Antibody variants against sigma 54 modulation protein / S30EA ribosomal protein

The target was the sigma 54 modulation protein / S30EA ribosomal protein from Rhodobacterales: MQIQVNTDNFIHGDERVIEVAKAAVLNDLGHMDERLTRIEVHLKDQNAEKHGPDHILCTIEARPRGMDPMSAHHGAADIQAALKGSAKKLRTRLSSVFEKASAHR

The starting antibody Fv, numbered sequentially along each chain (H: heavy, L: light, target residues unprefixed), was: VH: EVQLVQSGAEVKKPGSSVKVSCKASGGSFSINTYSWVRQAPGQGLEWMGVILPLLGDTDYAQKFQGRVTITADESTSTAYMELSSLRSEDTAVYYCARIVILKSTRILAYWGQGTLVTVSS VL: NFMLTQPHSVSESPGKTVTISCTRSSGSIRLSSVQWYQQRPGSAPTTVIYRNDERPSGVPDRFSGSIDSSSNSASLTISGLKTEDEADYYCQSYEDSTGNMVFGGGTKLTVL

A model of the two together, with the target as the first chain:
Amino acid sequence: MQIQVNTDNFIHGDERVIEVAKAAVLNDLGHMDERLTRIEVHLKDQNAEKHGPDHILCTIEARPRGMDPMSAHHGAADIQAALKGSAKKLRTRLSSVFEKASAHR
Amino acid sequence: EVQLVQSGAEVKKPGSSVKVSCKASGGSFSINTYSWVRQAPGQGLEWMGVILPLLGDTDYAQKFQGRVTITADESTSTAYMELSSLRSEDTAVYYCARIVILKSTRILAYWGQGTLVTVSS
Amino acid sequence: NFMLTQPHSVSESPGKTVTISCTRSSGSIRLSSVQWYQQRPGSAPTTVIYRNDERPSGVPDRFSGSIDSSSNSASLTISGLKTEDEADYYCQSYEDSTGNMVFGGGTKLTVL
């Protein structure tokens, strides 16, 4: 699968952030790799719009082969926690969809 | 060239804990995942859990949930597996293994030499 | 939450062909890739098949893997058996919702 990482103006999308994002995606979604064509990771700092500790929003969109894209999101205090939460939510959603598809043959 | 070197064999009493180390060389430790797999004498392979050192992100097999703790030290490139409340049935060889992605597939490509843990009174 | 069931043992003569089965108890065998590991006595396992039918570099082409949706199983086939193929063989796949690994019970191959 191809992994693309996008950040907003408040998060510097340097080589380290891209490396962290790819590791997080592969950790939770890597076993589904052959069924996915594309992963898009979006990181946004919500500090200007949100008061509180969970100001980093991660959204991960997956494109399964032969299916519509689906996504999950997670807010957290830092980039790593936001990535982790979003990846696990998306794993759960994808697993459910794939299981239902296999049951209909 | 990736190598995984584990700590030496241990003899433990029931009710105690054991912590096995797995030192990795020959690659980026923090961005790769490491699994722990055990094998009781004459028995099959049993997956215990996994860690991504970069995030400290772990998952455990349900059988070991609550007794196993997997950690990593990035500064020494070492993963650890601790198993508590030991019983005689925990006697096994414990392996660490590094996951590699080949043609979009995760495999246990590099294995440590194994660590025999014997639990006896 | 599934099991992978393998025969406990298989045996065959040198030069012949053996097939080791790996049957998934629930959910489709096609949900996650199947790997096969060889373990000789006293040694750590090594990968002989990954992604259902791919061979790592250095594994002889007499090792092959396959998937059968109708029986919900994977198979490891070893042709031209050699005495050095005598080992334990494990299939492995993934629980899809967690990504956790599941091993089959293992098969002892004896080459007589």

Every structure and outcome here is a computed prediction, with no binding measurement behind it.

Step 1. The replacement L:p.Leu31Glu altered a CDR-L1 leucine that lay against the target's Phe98 and made a backbone hydrogen bond to Arg35. The variant ranked far worse, and the starting design remained the current lead. No reliable binding arrangement emerged, so new contacts could not be assigned. A carboxylate, which is costly to strip of water, probably suited this aromatic surface poorly.

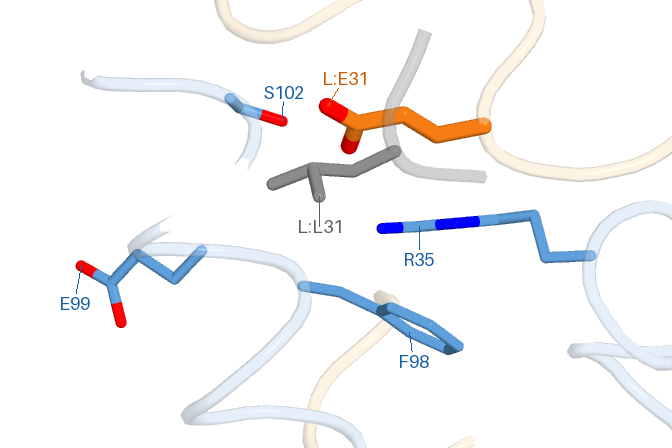
L:p.Leu31Glu, with the old side chain in gray, the new one in orange, and target Arg35, Phe98, Glu99 and Ser102 in blue. Dashes in these pictures mark polar contacts in a single prediction; the text counts only contacts that most of the models share.

Step 2. In CDR-H3, H:p.Ile101Tyr exchanged an isoleucine that rested on Leu26. The modelled interaction got stronger, and the variant became the current lead. The tyrosine kept that packing and hydrogen-bonded to the Leu26 backbone, while L:Arg51 gained a salt bridge with Asp33. Combining a nonpolar ring with a hydroxyl that reached the main chain was the likely advantage.

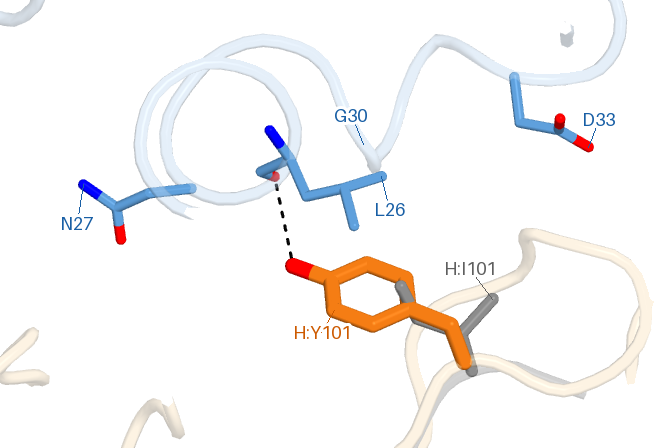
H:p.Ile101Tyr beside target Leu26, Asn27, Gly30 and Asp33.

Step 3. L:p.Tyr94Phe removed the hydroxyl from a CDR-L3 ring that leaned on the target's His31. The ranking hardly moved, and the tyrosine was retained. Phenylalanine met His31 too, suggesting that the hydroxyl was dispensable. Elsewhere, H:Thr105 gained a hydrogen bond to Asp33, while H:Arg106 lost its packing with Gly30 and His31, as did L:Leu31 with Phe98.

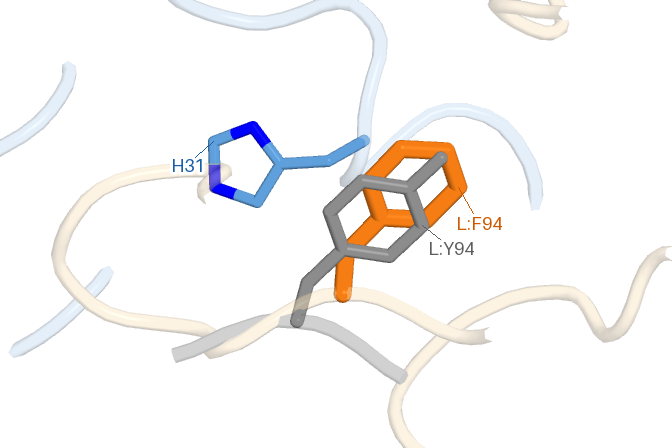
L:p.Tyr94Phe with target His31.

Step 4. L:p.Asp96Leu replaced a CDR-L3 aspartate that formed a salt bridge with Arg35 and a backbone hydrogen bond to His31. This design ranked better and took over as the current lead. Leucine preserved the backbone bond and settled against Met32, Ser95 and Phe98. Covering this largely nonpolar patch was apparently worth more than the salt bridge. L:Arg30 also gained a backbone hydrogen bond to Arg35, and L:Ser97 lost one to Ser95.

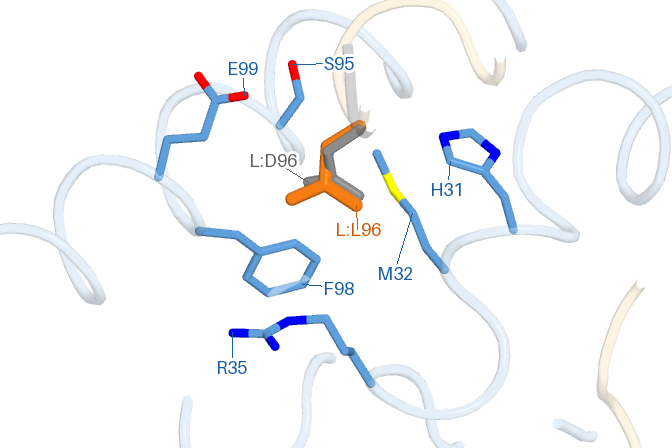
L:p.Asp96Leu among target His31, Met32, Arg35, Ser95, Phe98 and Glu99.

Step 5. L:p.Ser32Asp changed a CDR-L1 serine that only grazed Glu34. The modelled interaction weakened, so the serine stayed. The aspartate made marginal contact with Arg35, H:Arg106 lost a hydrogen bond to the Asn27 backbone, and L:Leu31 no longer packed against Ser102. Added negative charge near Glu34 may have been unfavorable, although no direct repulsion appeared.

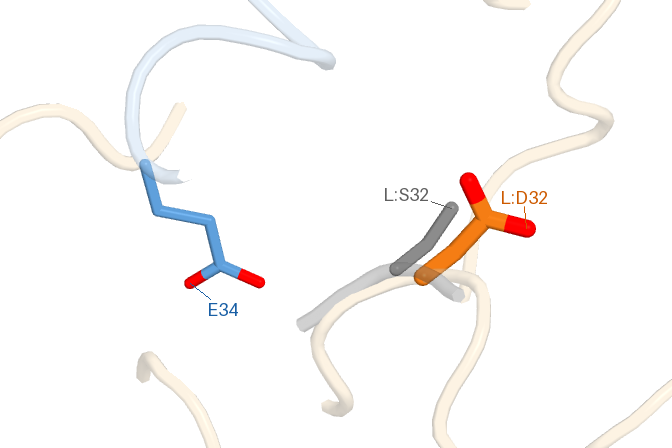
L:p.Ser32Asp with target Glu34.

Step 6. H:p.Ile31His/L:p.Leu96His altered both the CDR-H1 isoleucine lying on Glu19 and the leucine covering Met32, Ser95 and Phe98. The pair ranked far worse and was dropped. H:His31 scarcely reached Glu19. L:His96 kept the backbone bond to target His31 and hydrogen-bonded to Ser95, but gave up Met32 and Phe98. H:Tyr101, H:Arg106 and L:Arg30 also lost contacts. Reduced nonpolar packing was a plausible cause, though the damage could not be apportioned between the replacements.

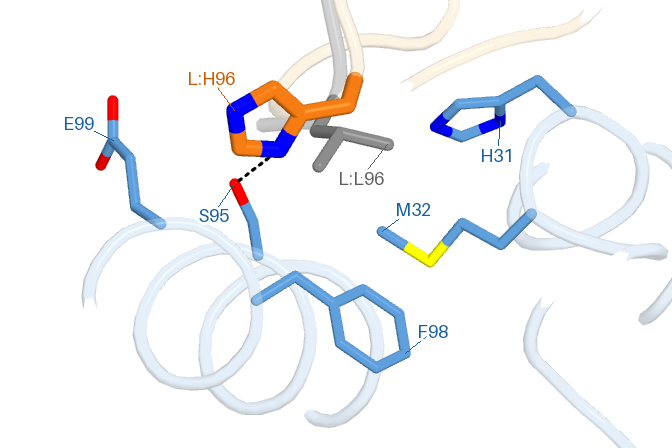
L:p.Leu96His among target His31, Met32, Ser95, Phe98 and Glu99.

Step 7. In CDR-L3, L:p.Thr98Asp replaced a threonine linked to Arg91 by a backbone hydrogen bond. The variant ranked about level with the current lead and was not adopted. Aspartate kept the bond but formed no salt bridge with Arg91, which may explain why its charge added nothing. L:Glu95 also came close to the similarly charged Glu99.

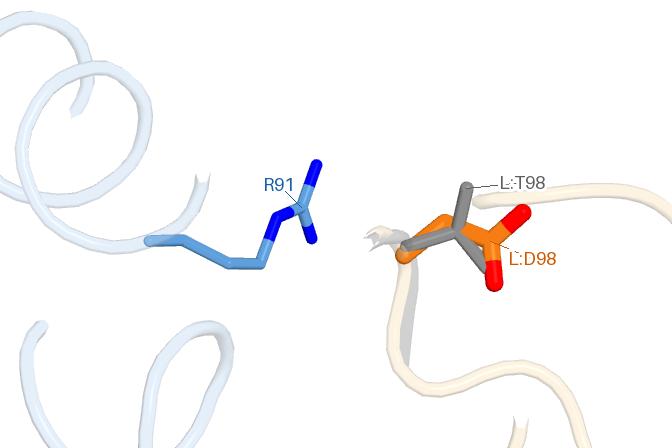
L:p.Thr98Asp with target Arg91.

Step 8. L:p.Tyr94His/L:p.Thr98Trp changed the ring against His31 together with the threonine backbone-bonded to Arg91. A far worse ranking followed, leaving the current lead in place. The complex was too uncertain for its contacts to explain the result. The bulky tryptophan might have crowded the loop, but neither replacement was tested alone.

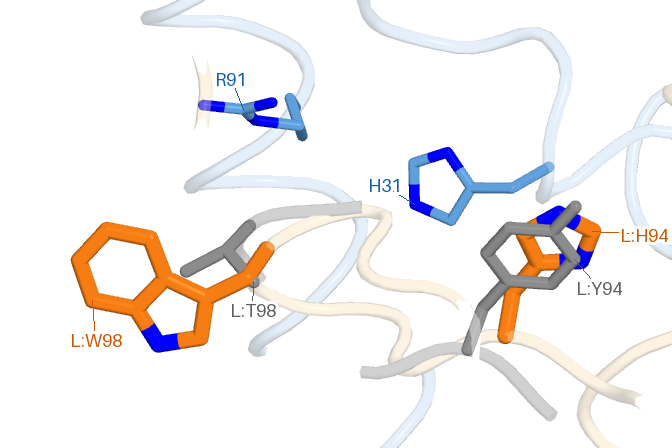
L:p.Tyr94His/L:p.Thr98Trp with target His31 and Arg91.

Step 9. L:p.Arg30Trp/L:p.Leu31Val replaced neighbors that both made backbone hydrogen bonds to Arg35, the leucine also lying across Phe98, Glu99 and Ser102. The modelled interaction was essentially unchanged, and neither was carried forward. Both backbone bonds survived. Tryptophan reached Arg105, while valine held Glu99 and Ser102 but not Phe98, so a gain and a loss may have cancelled.

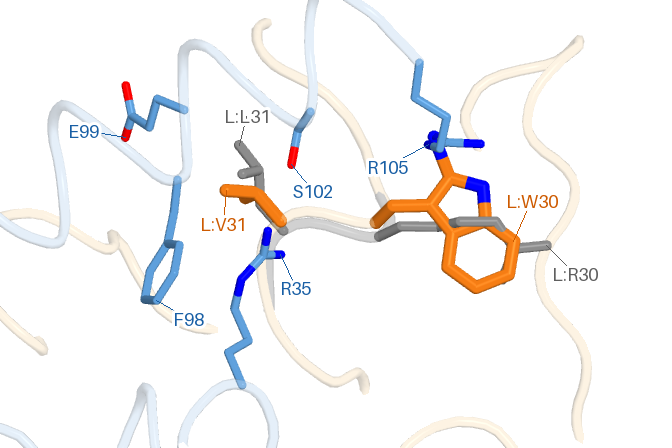
L:p.Arg30Trp/L:p.Leu31Val beside target Arg35, Phe98, Glu99, Ser102 and Arg105.

Step 10. H:p.Asp57Glu lengthened a CDR-H2 side chain that hydrogen-bonded to Asn27, rested on Lys84 and formed a salt bridge with Lys88, close to the acidic Asp28. It ranked about the same, and the aspartate remained. Glutamate paired with both lysines and avoided Asp28 but surrendered the Asn27 bond, seemingly an even trade.

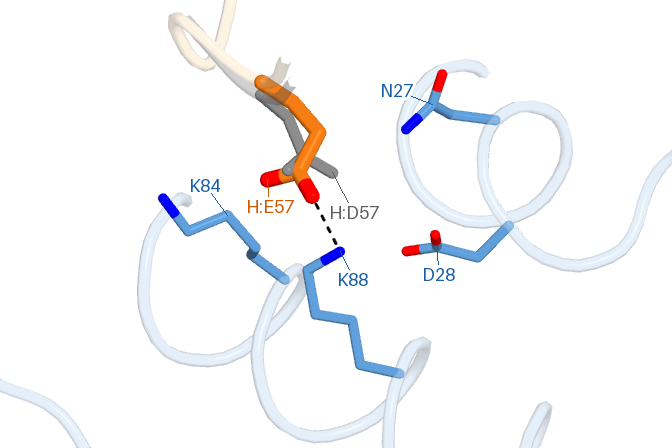
H:p.Asp57Glu among target Asn27, Asp28, Lys84 and Lys88.

Step 11. H:p.Gly56Asp/L:p.Tyr94His altered a CDR-H2 glycine without lasting target contact and the tyrosine against His31. The combination ranked better and became the current lead. H:Asp56 brushed Lys84, and L:His94 maintained the packing with His31. New hydrogen bonds joined H:Thr105 to Asp33, L:Ser32 to the His31 backbone and L:Asn52 to Glu34, perhaps outweighing packing lost by H:Tyr101 and H:Arg106. Neither replacement could be credited alone, but the tolerance of histidine here made tryptophan the likelier problem in step 8.

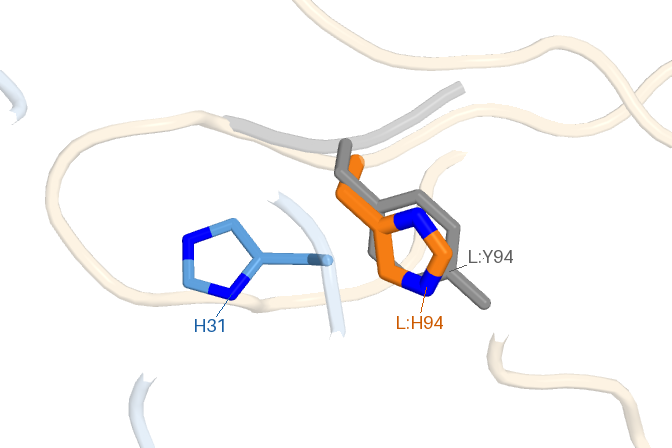
L:p.Tyr94His with target His31.

Step 12. H:p.Asp59Leu/H:p.Arg106Pro removed a CDR-H2 aspartate that paired with Arg91 but sat near Asp28, and a CDR-H3 arginine hydrogen-bonded to the Asn27 backbone. The modelled interaction grew stronger, and both replacements entered the current lead. Leucine found no consistent partner, whereas proline fitted against Gly30 and His31. H:Leu55 gained a backbone hydrogen bond to Lys84, and L:Thr98 lost its own to Arg91. Relief of repulsion near Asp28, the compact proline contact, or both could have been responsible.

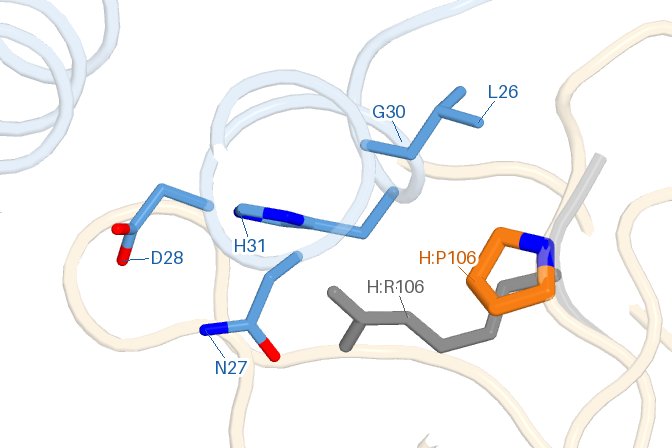
H:p.Arg106Pro beside target Leu26, Asn27, Asp28, Gly30 and His31.

Step 13. H:p.Lys103Arg exchanged a CDR-H3 lysine that lightly touched Asp33. No appreciable change in rank resulted, and the lysine was kept. Arginine made equally faint contact with Asp33, consistent with a peripheral position where either basic side chain served.

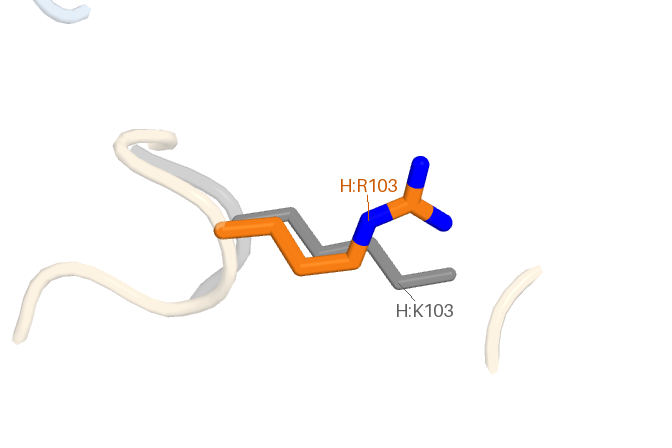
H:p.Lys103Arg, with no target residue near enough to be drawn.

Step 14. L:p.Gly99Arg put a long, charged side chain on a CDR-L3 position that had just skimmed His31. The variant ranked alongside the current lead without displacing it. Arginine lay against Asn27, His31 and Arg91, with a hydrogen bond to Asn27 and a salt bridge to Asp28. These gains were possibly offset by its nearness to the positive Arg91 and by changes elsewhere, including loss of the salt bridge between H:Asp57 and Lys88.

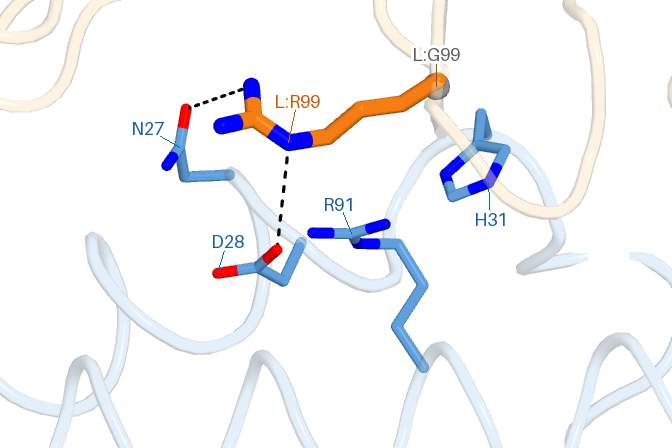
L:p.Gly99Arg among target Asn27, Asp28, His31 and Arg91.

Step 15. L:p.Leu31Gln/L:p.Arg51Trp replaced the leucine on Phe98, Glu99 and Ser102, and a CDR-L2 arginine that paired with Asp33 and lay on Glu34, near the positive Arg65. The design ranked worse and was set aside. Glutamine only brushed Arg35, Glu99 and Ser102. Tryptophan retained the Glu34 contact and hydrogen-bonded to Asp33, while H:Thr105 and L:Arg30 lost their bonds to Asp33 and Arg35, respectively. Poorer nonpolar packing would agree with step 1, but the missing salt bridge could also have mattered.

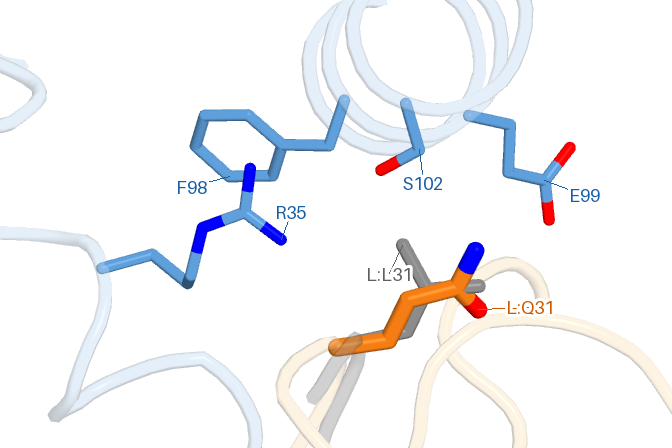
L:p.Leu31Gln beside target Arg35, Phe98, Glu99 and Ser102.

The best design was that of step 12, carrying H:p.Gly56Asp/H:p.Asp59Leu/H:p.Ile101Tyr/H:p.Arg106Pro/L:p.Tyr94His/L:p.Asp96Leu. It ranked far better than the start, with a confidently predicted interface, and its sequence was: VH: EVQLVQSGAEVKKPGSSVKVSCKASGGSFSINTYSWVRQAPGQGLEWMGVILPLLDDTLYAQKFQGRVTITADESTSTAYMELSSLRSEDTAVYYCARIVYLKSTPILAYWGQGTLVTVSS VL: NFMLTQPHSVSESPGKTVTISCTRSSGSIRLSSVQWYQQRPGSAPTTVIYRNDERPSGVPDRFSGSIDSSSNSASLTISGLKTEDEADYYCQSHELSTGNMVFGGGTKLTVL

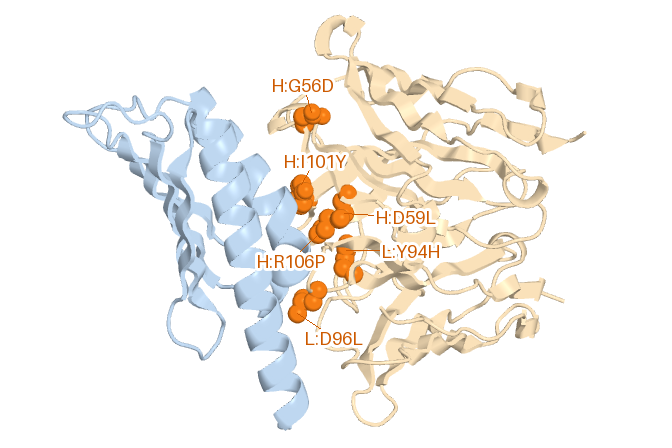
The whole final complex, with the target in pale blue, the binder in pale orange and side chains differing from the start as orange spheres.

On this mostly helical site, the predictions favored nonpolar packing supported by hydrogen bonds. The clearest preferences, each isolated by a single replacement, were for H:Tyr101, which engaged Leu26 and its backbone, and L:Leu96, which covered Met32 and Phe98. An aliphatic side chain such as L:Leu31 suited the adjoining surface. H:Leu52, H:Leu54 and H:Leu55 supplied further packing but were never varied.

The highest-ranked model also placed the compact rings of H:Pro106 and L:His94 against target His31, though these were favored only together with H:Leu59 and H:Asp56, respectively. Complementary charges came from L:Arg51 facing Asp33 and from H:Asp57 facing Lys88, where glutamate served about equally. The predictions disfavored designs with polar or charged residues in place of the leucines around Phe98, an acid in place of L:Ser32, or L:Trp98 combined with L:His94. Extra salt bridges brought no predicted gain when they came at the expense of existing contacts.